Biochemist: The target is nitrate reductase from Planctomycetota, possibly just one domain: MINLFGQKSPRDPDAVLRIKQWAIELLGLGSDVAVTVMQLNCTEEGCPDVETVVGILEPGCQRKFKVFKPLAEVLRDDLEKVVRESIKEQE

The starting nanobody, numbered sequentially, is: QVQLVESGGGSVQAGGSLRLSCAASGSTSGIYVMAWFRQAPGKGREGVAVIILGDYYRDAVKGRFTISQDNAKNTLYLQMNSLKPEDTAMYYCAAADTSNDYIDFDDEDDWQYWGQGTQVTVSS

Predicted structure:
Amino acid sequence: MINLFGQKSPRDPDAVLRIKQWAIELLGLGSDVAVTVMQLNCTEEGCPDVETVVGILEPGCQRKFKVFKPLAEVLRDDLEKVVRESIKEQE
Amino acid sequence: QVQLVESGGGSVQAGGSLRLSCAASGSTSGIYVMAWFRQAPGKGREGVAVIILGDYYRDAVKGRFTISQDNAKNTLYLQMNSLKPEDTAMYYCAAADTSNDYIDFDDEDDWQYWGQGTQVTVSS
């Protein structure tokens, strides 16, 4: 949806594109997998006020990764770390 | 196309409770996130609660409001307890499907589908 005022704080649209591209690379996603990004309030102790949730929407399967940073501050290493932690449950 | 219809609003005295419902219909299979917003008189529309992976709440309502979803139906609920006069507002249900791949919870322009709203009035 387009903001009629044109003065919304920059969302850093390049950050959204970077995060989507990083998720595709890190997880080996196909072209038909949707990647979504949401910025939310963080409710955990010691957390900044805002967090980023990256959603991977595969048919019949959804995965979500939380990075405890505002959208504009998320780095590739942040996403890589949470992806690795999710895989780490192998014995 | 997705249609959202809110219900459950009304007038209560401070300290009372209300339960809002939002029924989603139409092409709902792509909906991945739903939320409640509210707009008090003379104010902008602000996010109240969102459900995606776990529950997230605006601080002013945390501990008093509970968002939930019926996983068998496309129905979103907001249980509002310990209501205060400052909770008086038009309450809206909002949703987004996968064609919108970025949402800031506090940015109403990022949400694709909206209900018509249901009024909540809390008298002192």

Structural biologist: All structures and effects on binding here are computational predictions, not measurements.

Biochemist: Does T98M, in the binder's CDR3, improve the fit to the target?

Structural biologist: No, predicted binding is about the same, so T98 stays. Threonine grazes target A34 and L57, while methionine rests against both and T36. However, binder W111 loses contact with target M38, which may cancel the gain.

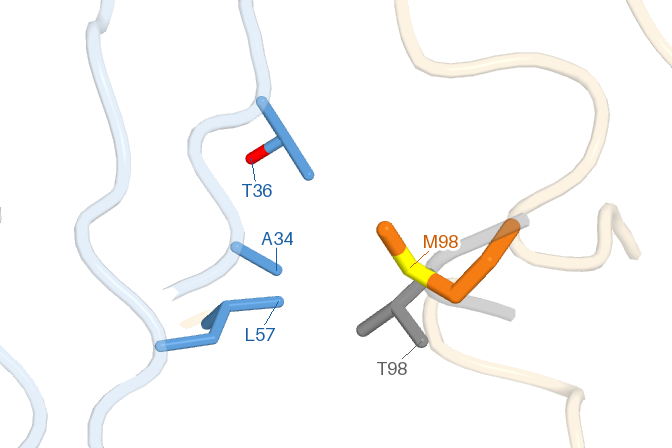
T98M beside target A34, T36 and L57, with the old side chain gray, the new one orange and target residues blue. The close-ups each come from a single predicted structure, whose polar contacts are dashed; the text goes by what most predictions agree on, which may be fewer bonds.

Biochemist: Y57H, in CDR2, would impair recognition. True?

Structural biologist: Not true; predicted recognition improves, and H57 enters the parent sequence. Neither residue touches the target consistently, so the contacts don't explain why.

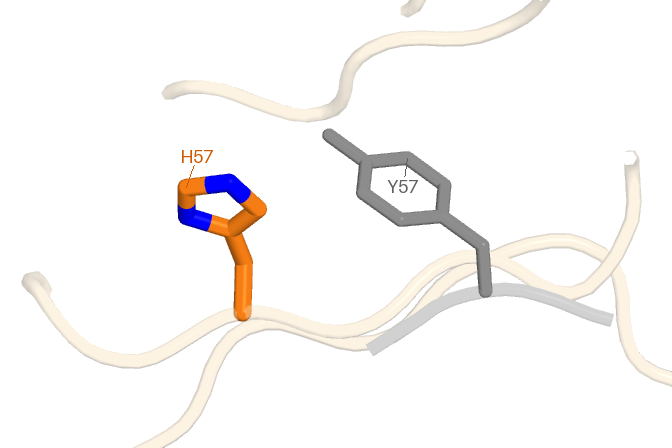
Y57H, with the old binder laid onto the new pose and no target residue near enough to draw.

Biochemist: Can F105K, in CDR3, out-bind the parent sequence?

Structural biologist: No, it is predicted to fall short. Phenylalanine lies against target L40 and makes a backbone hydrogen bond with Q39. Lysine contacts L40 and N41, but both it and binder I103 lose their backbone bonds to Q39. The ring may help keep the backbones aligned.

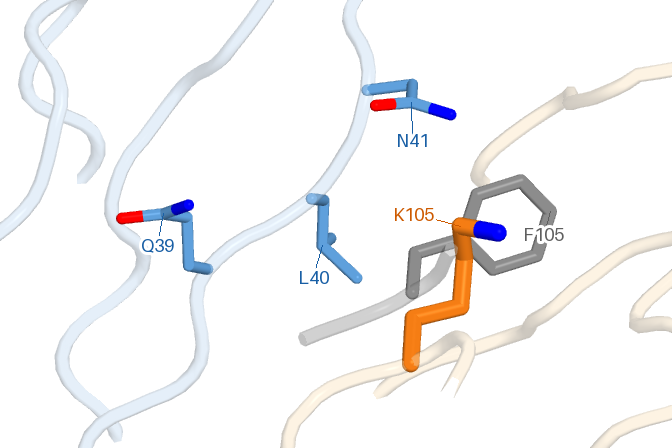
F105K with target Q39, L40 and N41.

Biochemist: Which binds more tightly, the CDR3 variant I103Y or the parent sequence?

Structural biologist: The parent, by a wide predicted margin. Isoleucine sits against target M38 while its backbone pairs with V37 and Q39. With tyrosine, no reliable binding arrangement emerges; perhaps the ring is too bulky.

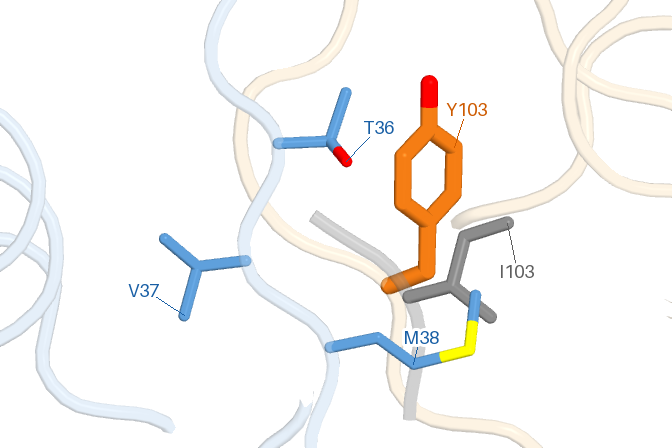
I103Y with target T36, V37 and M38.

Biochemist: Does N100I, also in CDR3, improve complementarity?

Structural biologist: Yes, computed binding improves, and I100 is carried forward. Asparagine has no stable target contact, and isoleucine only brushes target T36. Its branched side chain might steady the loop, but so light a contact explains little.

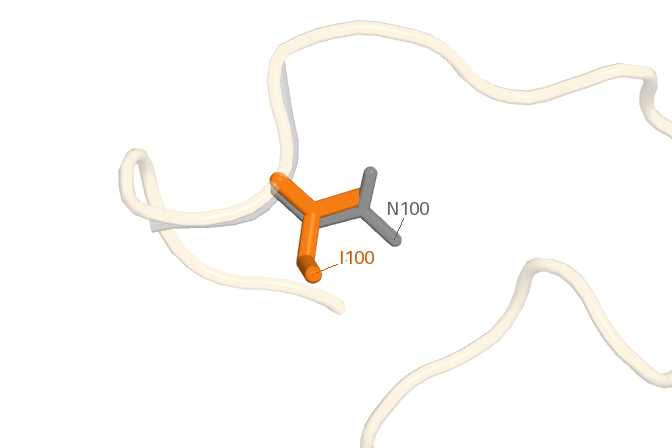
N100I, with no target residue close enough to show.

Biochemist: Is it true that Y32D, in CDR1, would impair recognition?

Structural biologist: True, predicted recognition suffers greatly. Tyrosine covers target T36 and L57. Aspartate hydrogen-bonds to T36 but gives up that packing, suggesting that a polar bond cannot replace the ring's broad surface.

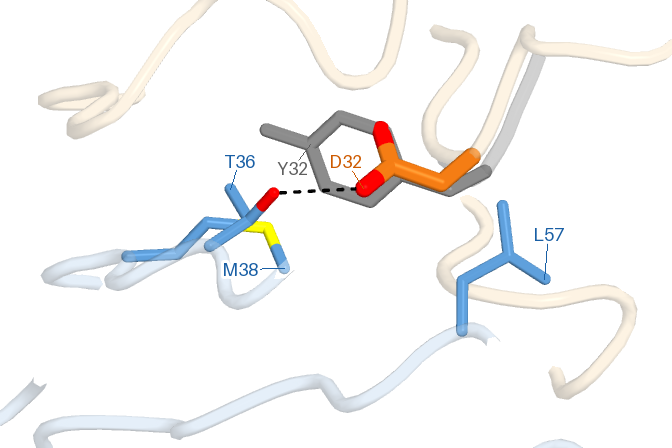
Y32D with target T36, M38 and L57.

Biochemist: Can D110L, in CDR3, out-bind the parent sequence?

Structural biologist: No, modelled binding weakens. Aspartate skims target K8, whereas leucine has no lasting partner, so a charge attraction may be lost. Binder D104 gains a hydrogen bond to target Q39, but binder R58 and Y102 lose contact with N41 and Q39, respectively.

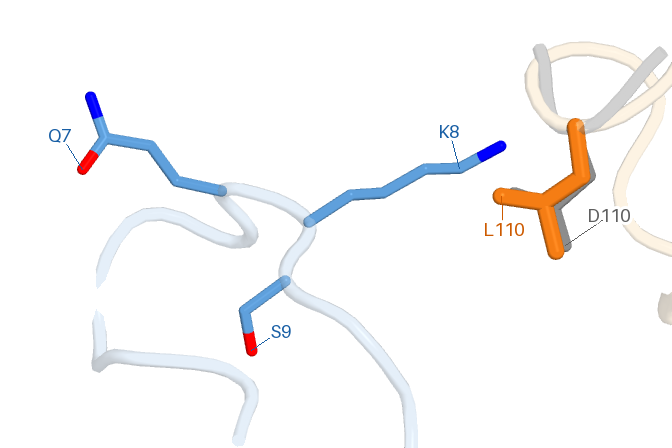
D110L with target Q7, K8 and S9.

Biochemist: Compare Y102L, in CDR3, with the parent sequence: which binds more tightly?

Structural biologist: The parent is predicted to, by far. Tyrosine spans target V16 and L71 in helices and V37 and Q39 on a strand. Leucine keeps the helix contacts and meets R11, but loses the strand, probably for lack of reach.

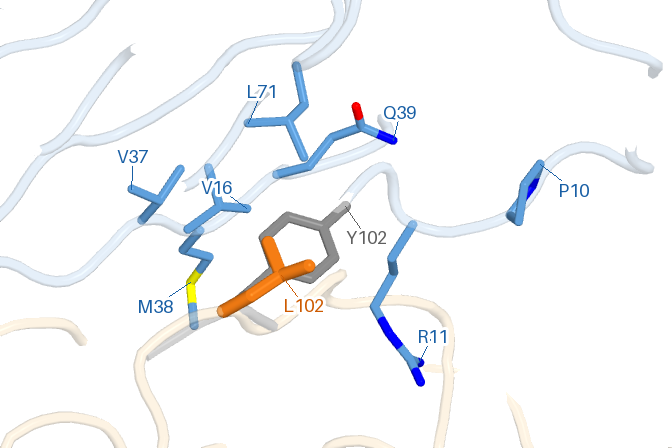
Y102L with target R11, V16, V37, Q39 and L71.

Biochemist: Does I103V improve the interface?

Structural biologist: No, predicted binding worsens. Valine retains the backbone bonds to target V37 and Q39 and the contact with M38, and binder D104 gains a hydrogen bond to Q39. The contacts offer no clear cause, though the smaller valine may cover M38 less fully.

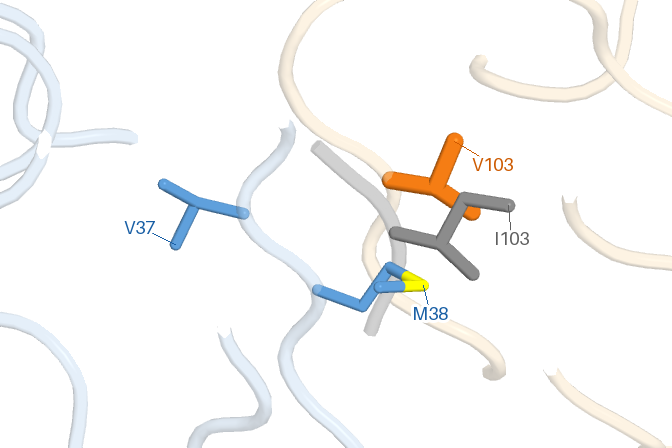
I103V with target V37 and M38.

Biochemist: Y102K would impair recognition. True?

Structural biologist: True, and the predicted loss is large. Lysine still touches target V16 and L71 but loses V37 and Q39. It also puts a positive charge near target R11, which likely repels it.

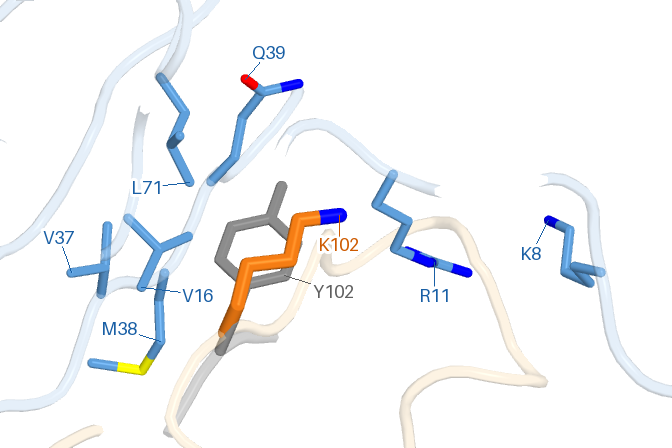
Y102K with target R11, V16, V37, Q39 and L71.

Biochemist: Can Y102W out-bind the parent sequence?

Structural biologist: No, it falls short in the predictions. Tryptophan keeps target V16 and L71 but trades V37 and Q39 for R11 and D12. An aromatic ring alone apparently isn't enough; its shape seems to matter.

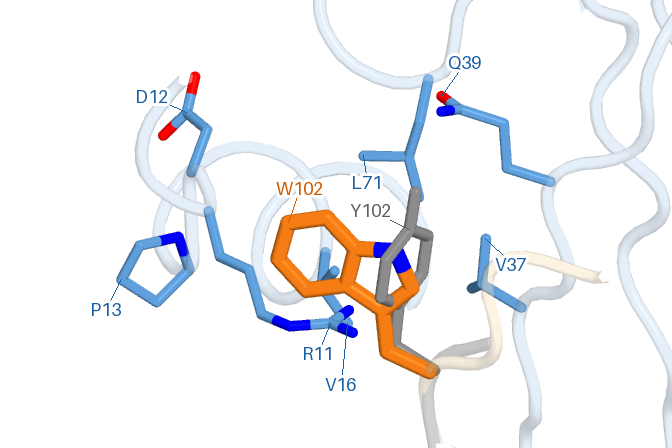
Y102W with target R11, D12, V16, V37, Q39 and L71.

Biochemist: Which holds the target more tightly, I100Y or the parent sequence?

Structural biologist: The parent, by a large computed margin. Tyrosine lies against target Q7 instead of brushing T36, and binder Y102 loses its contact with target Q39. The larger side chain may disturb how this stretch of CDR3 sits.

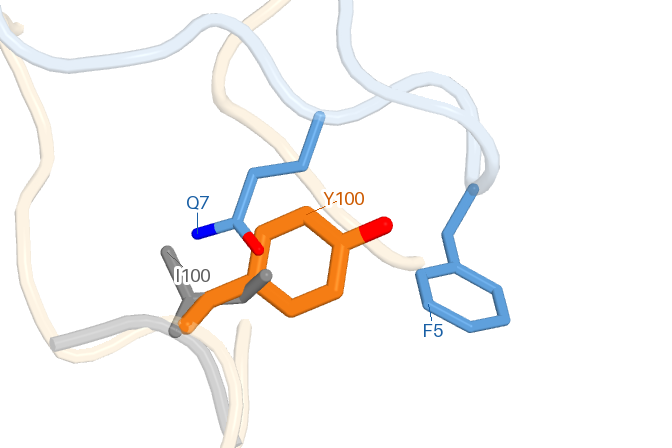
I100Y with target F5 and Q7.

Biochemist: Does Y102M improve complementarity?

Structural biologist: No, binding is expected to worsen. Methionine touches target R11, V16 and L71 but, like leucine, lysine and tryptophan, misses V37 and Q39. That shared loss suggests tyrosine's value lies in bridging the helices and the strand.

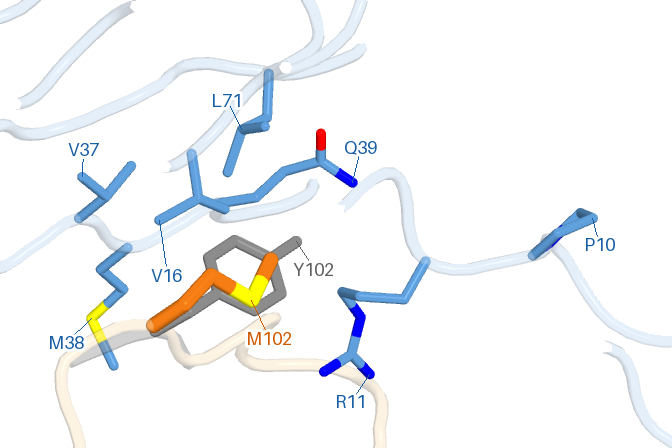
Y102M with target R11, V16, V37, Q39 and L71.

Biochemist: Would Y32R impair recognition?

Structural biologist: Yes, predicted recognition drops sharply. Arginine contacts target A34 and T36 and hydrogen-bonds to T36, but loses L57. Binder L53 also swaps target L57 for G55, and binder R58 leaves target N41. As with aspartate, a charged group seems a poor substitute for a ring against hydrophobic L57.

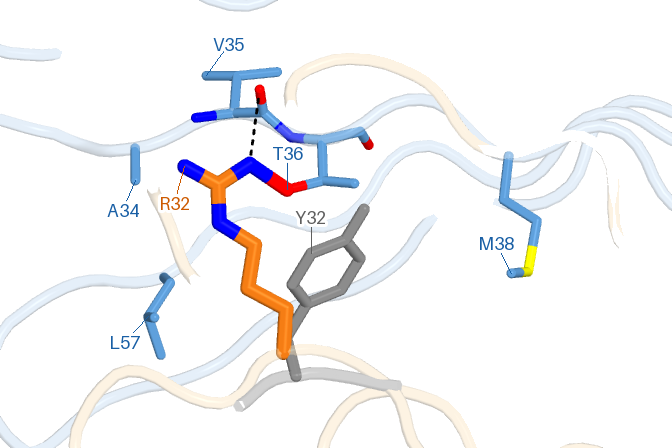
Y32R with target A34, T36 and L57.

Biochemist: Can I52Y, in CDR2, out-bind the parent sequence?

Structural biologist: Yes, it is predicted to, and this step adds Y52 to the parent. Isoleucine contacts target M38, V53 and K64. Tyrosine keeps M38 and V53 and adds hydrogen bonds to the T36 side chain and the backbones of T36 and G55. Binder L53 also gains contact with G55. These gains seem to outweigh losing binder Y56's hydrogen bond to target E51 and binder R58's packing against target N41.

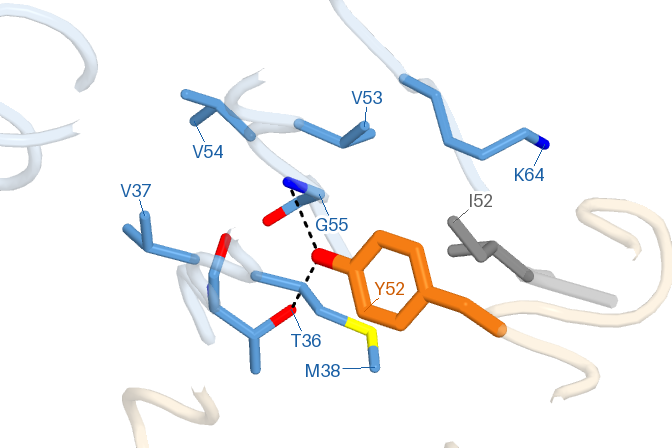
I52Y with target T36, M38, V53, G55 and K64.

Biochemist: With Y52 in place, which binds more tightly, I103Y or the parent sequence?

Structural biologist: The parent; the variant's predicted binding is far weaker. Isoleucine's backbone bonds to target V37 and Q39 and its M38 contact vanish, and tyrosine finds no stable partner. The binder shifts, taking its Y32 off target L57 and its V33 and V50 off M38. Again, the ring appears not to fit.

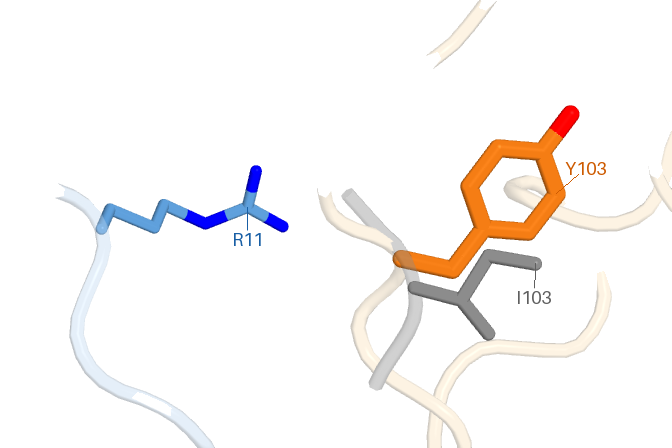
I103Y near target R11, with the old binder laid onto the new pose.

Biochemist: Which design comes out best overall?

Structural biologist: The one carrying the changes I52Y/Y57H/N100I. It is predicted to bind far better than the start, with moderate confidence in the modelled interface. Its sequence is: QVQLVESGGGSVQAGGSLRLSCAASGSTSGIYVMAWFRQAPGKGREGVAVIYLGDYHRDAVKGRFTISQDNAKNTLYLQMNSLKPEDTAMYYCAAADTSIDYIDFDDEDDWQYWGQGTQVTVSS

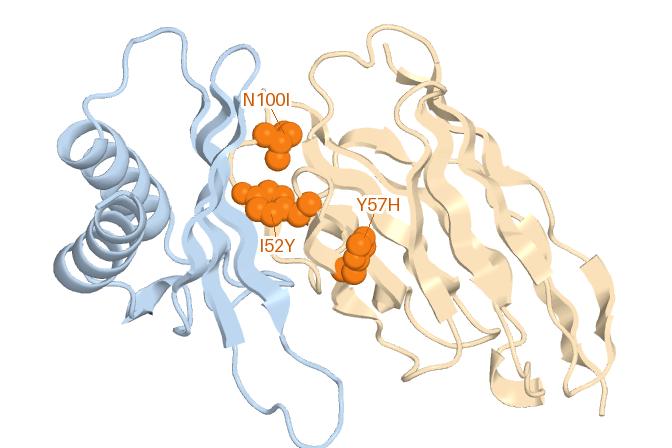
The final complex, with the target pale blue, the binder pale orange and the I52Y/Y57H/N100I side chains as orange spheres.

Biochemist: So what does this target want from a binder?

Structural biologist: The predictions favor a CDR3 that pairs with the target's strand, with the backbones of binder D101, I103 and F105 bonding to target V37 and Q39. Target M38 is surrounded by nonpolar surface from binder V33, V50, Y52, I103, F105 and W111. Around this core, binder D55, D101, D104 and D109 form salt bridges with target K64, K20, R11 and K8, respectively, though no step tests those.

They also favor tyrosine at three binder positions: 32 to cover target T36 and L57, 52 to combine packing with hydrogen bonds, and 102 to span helices and strand. Isoleucine suits position 103 and phenylalanine 105, while H57 and I100 help for less clear reasons.

They argue against charged residues at 32, lysine at 102 or 105, and tyrosine's bulk at 100 or 103. Trimming I103 to valine, replacing D110 with leucine, or exchanging Y102 for leucine, methionine or tryptophan is also predicted to weaken binding.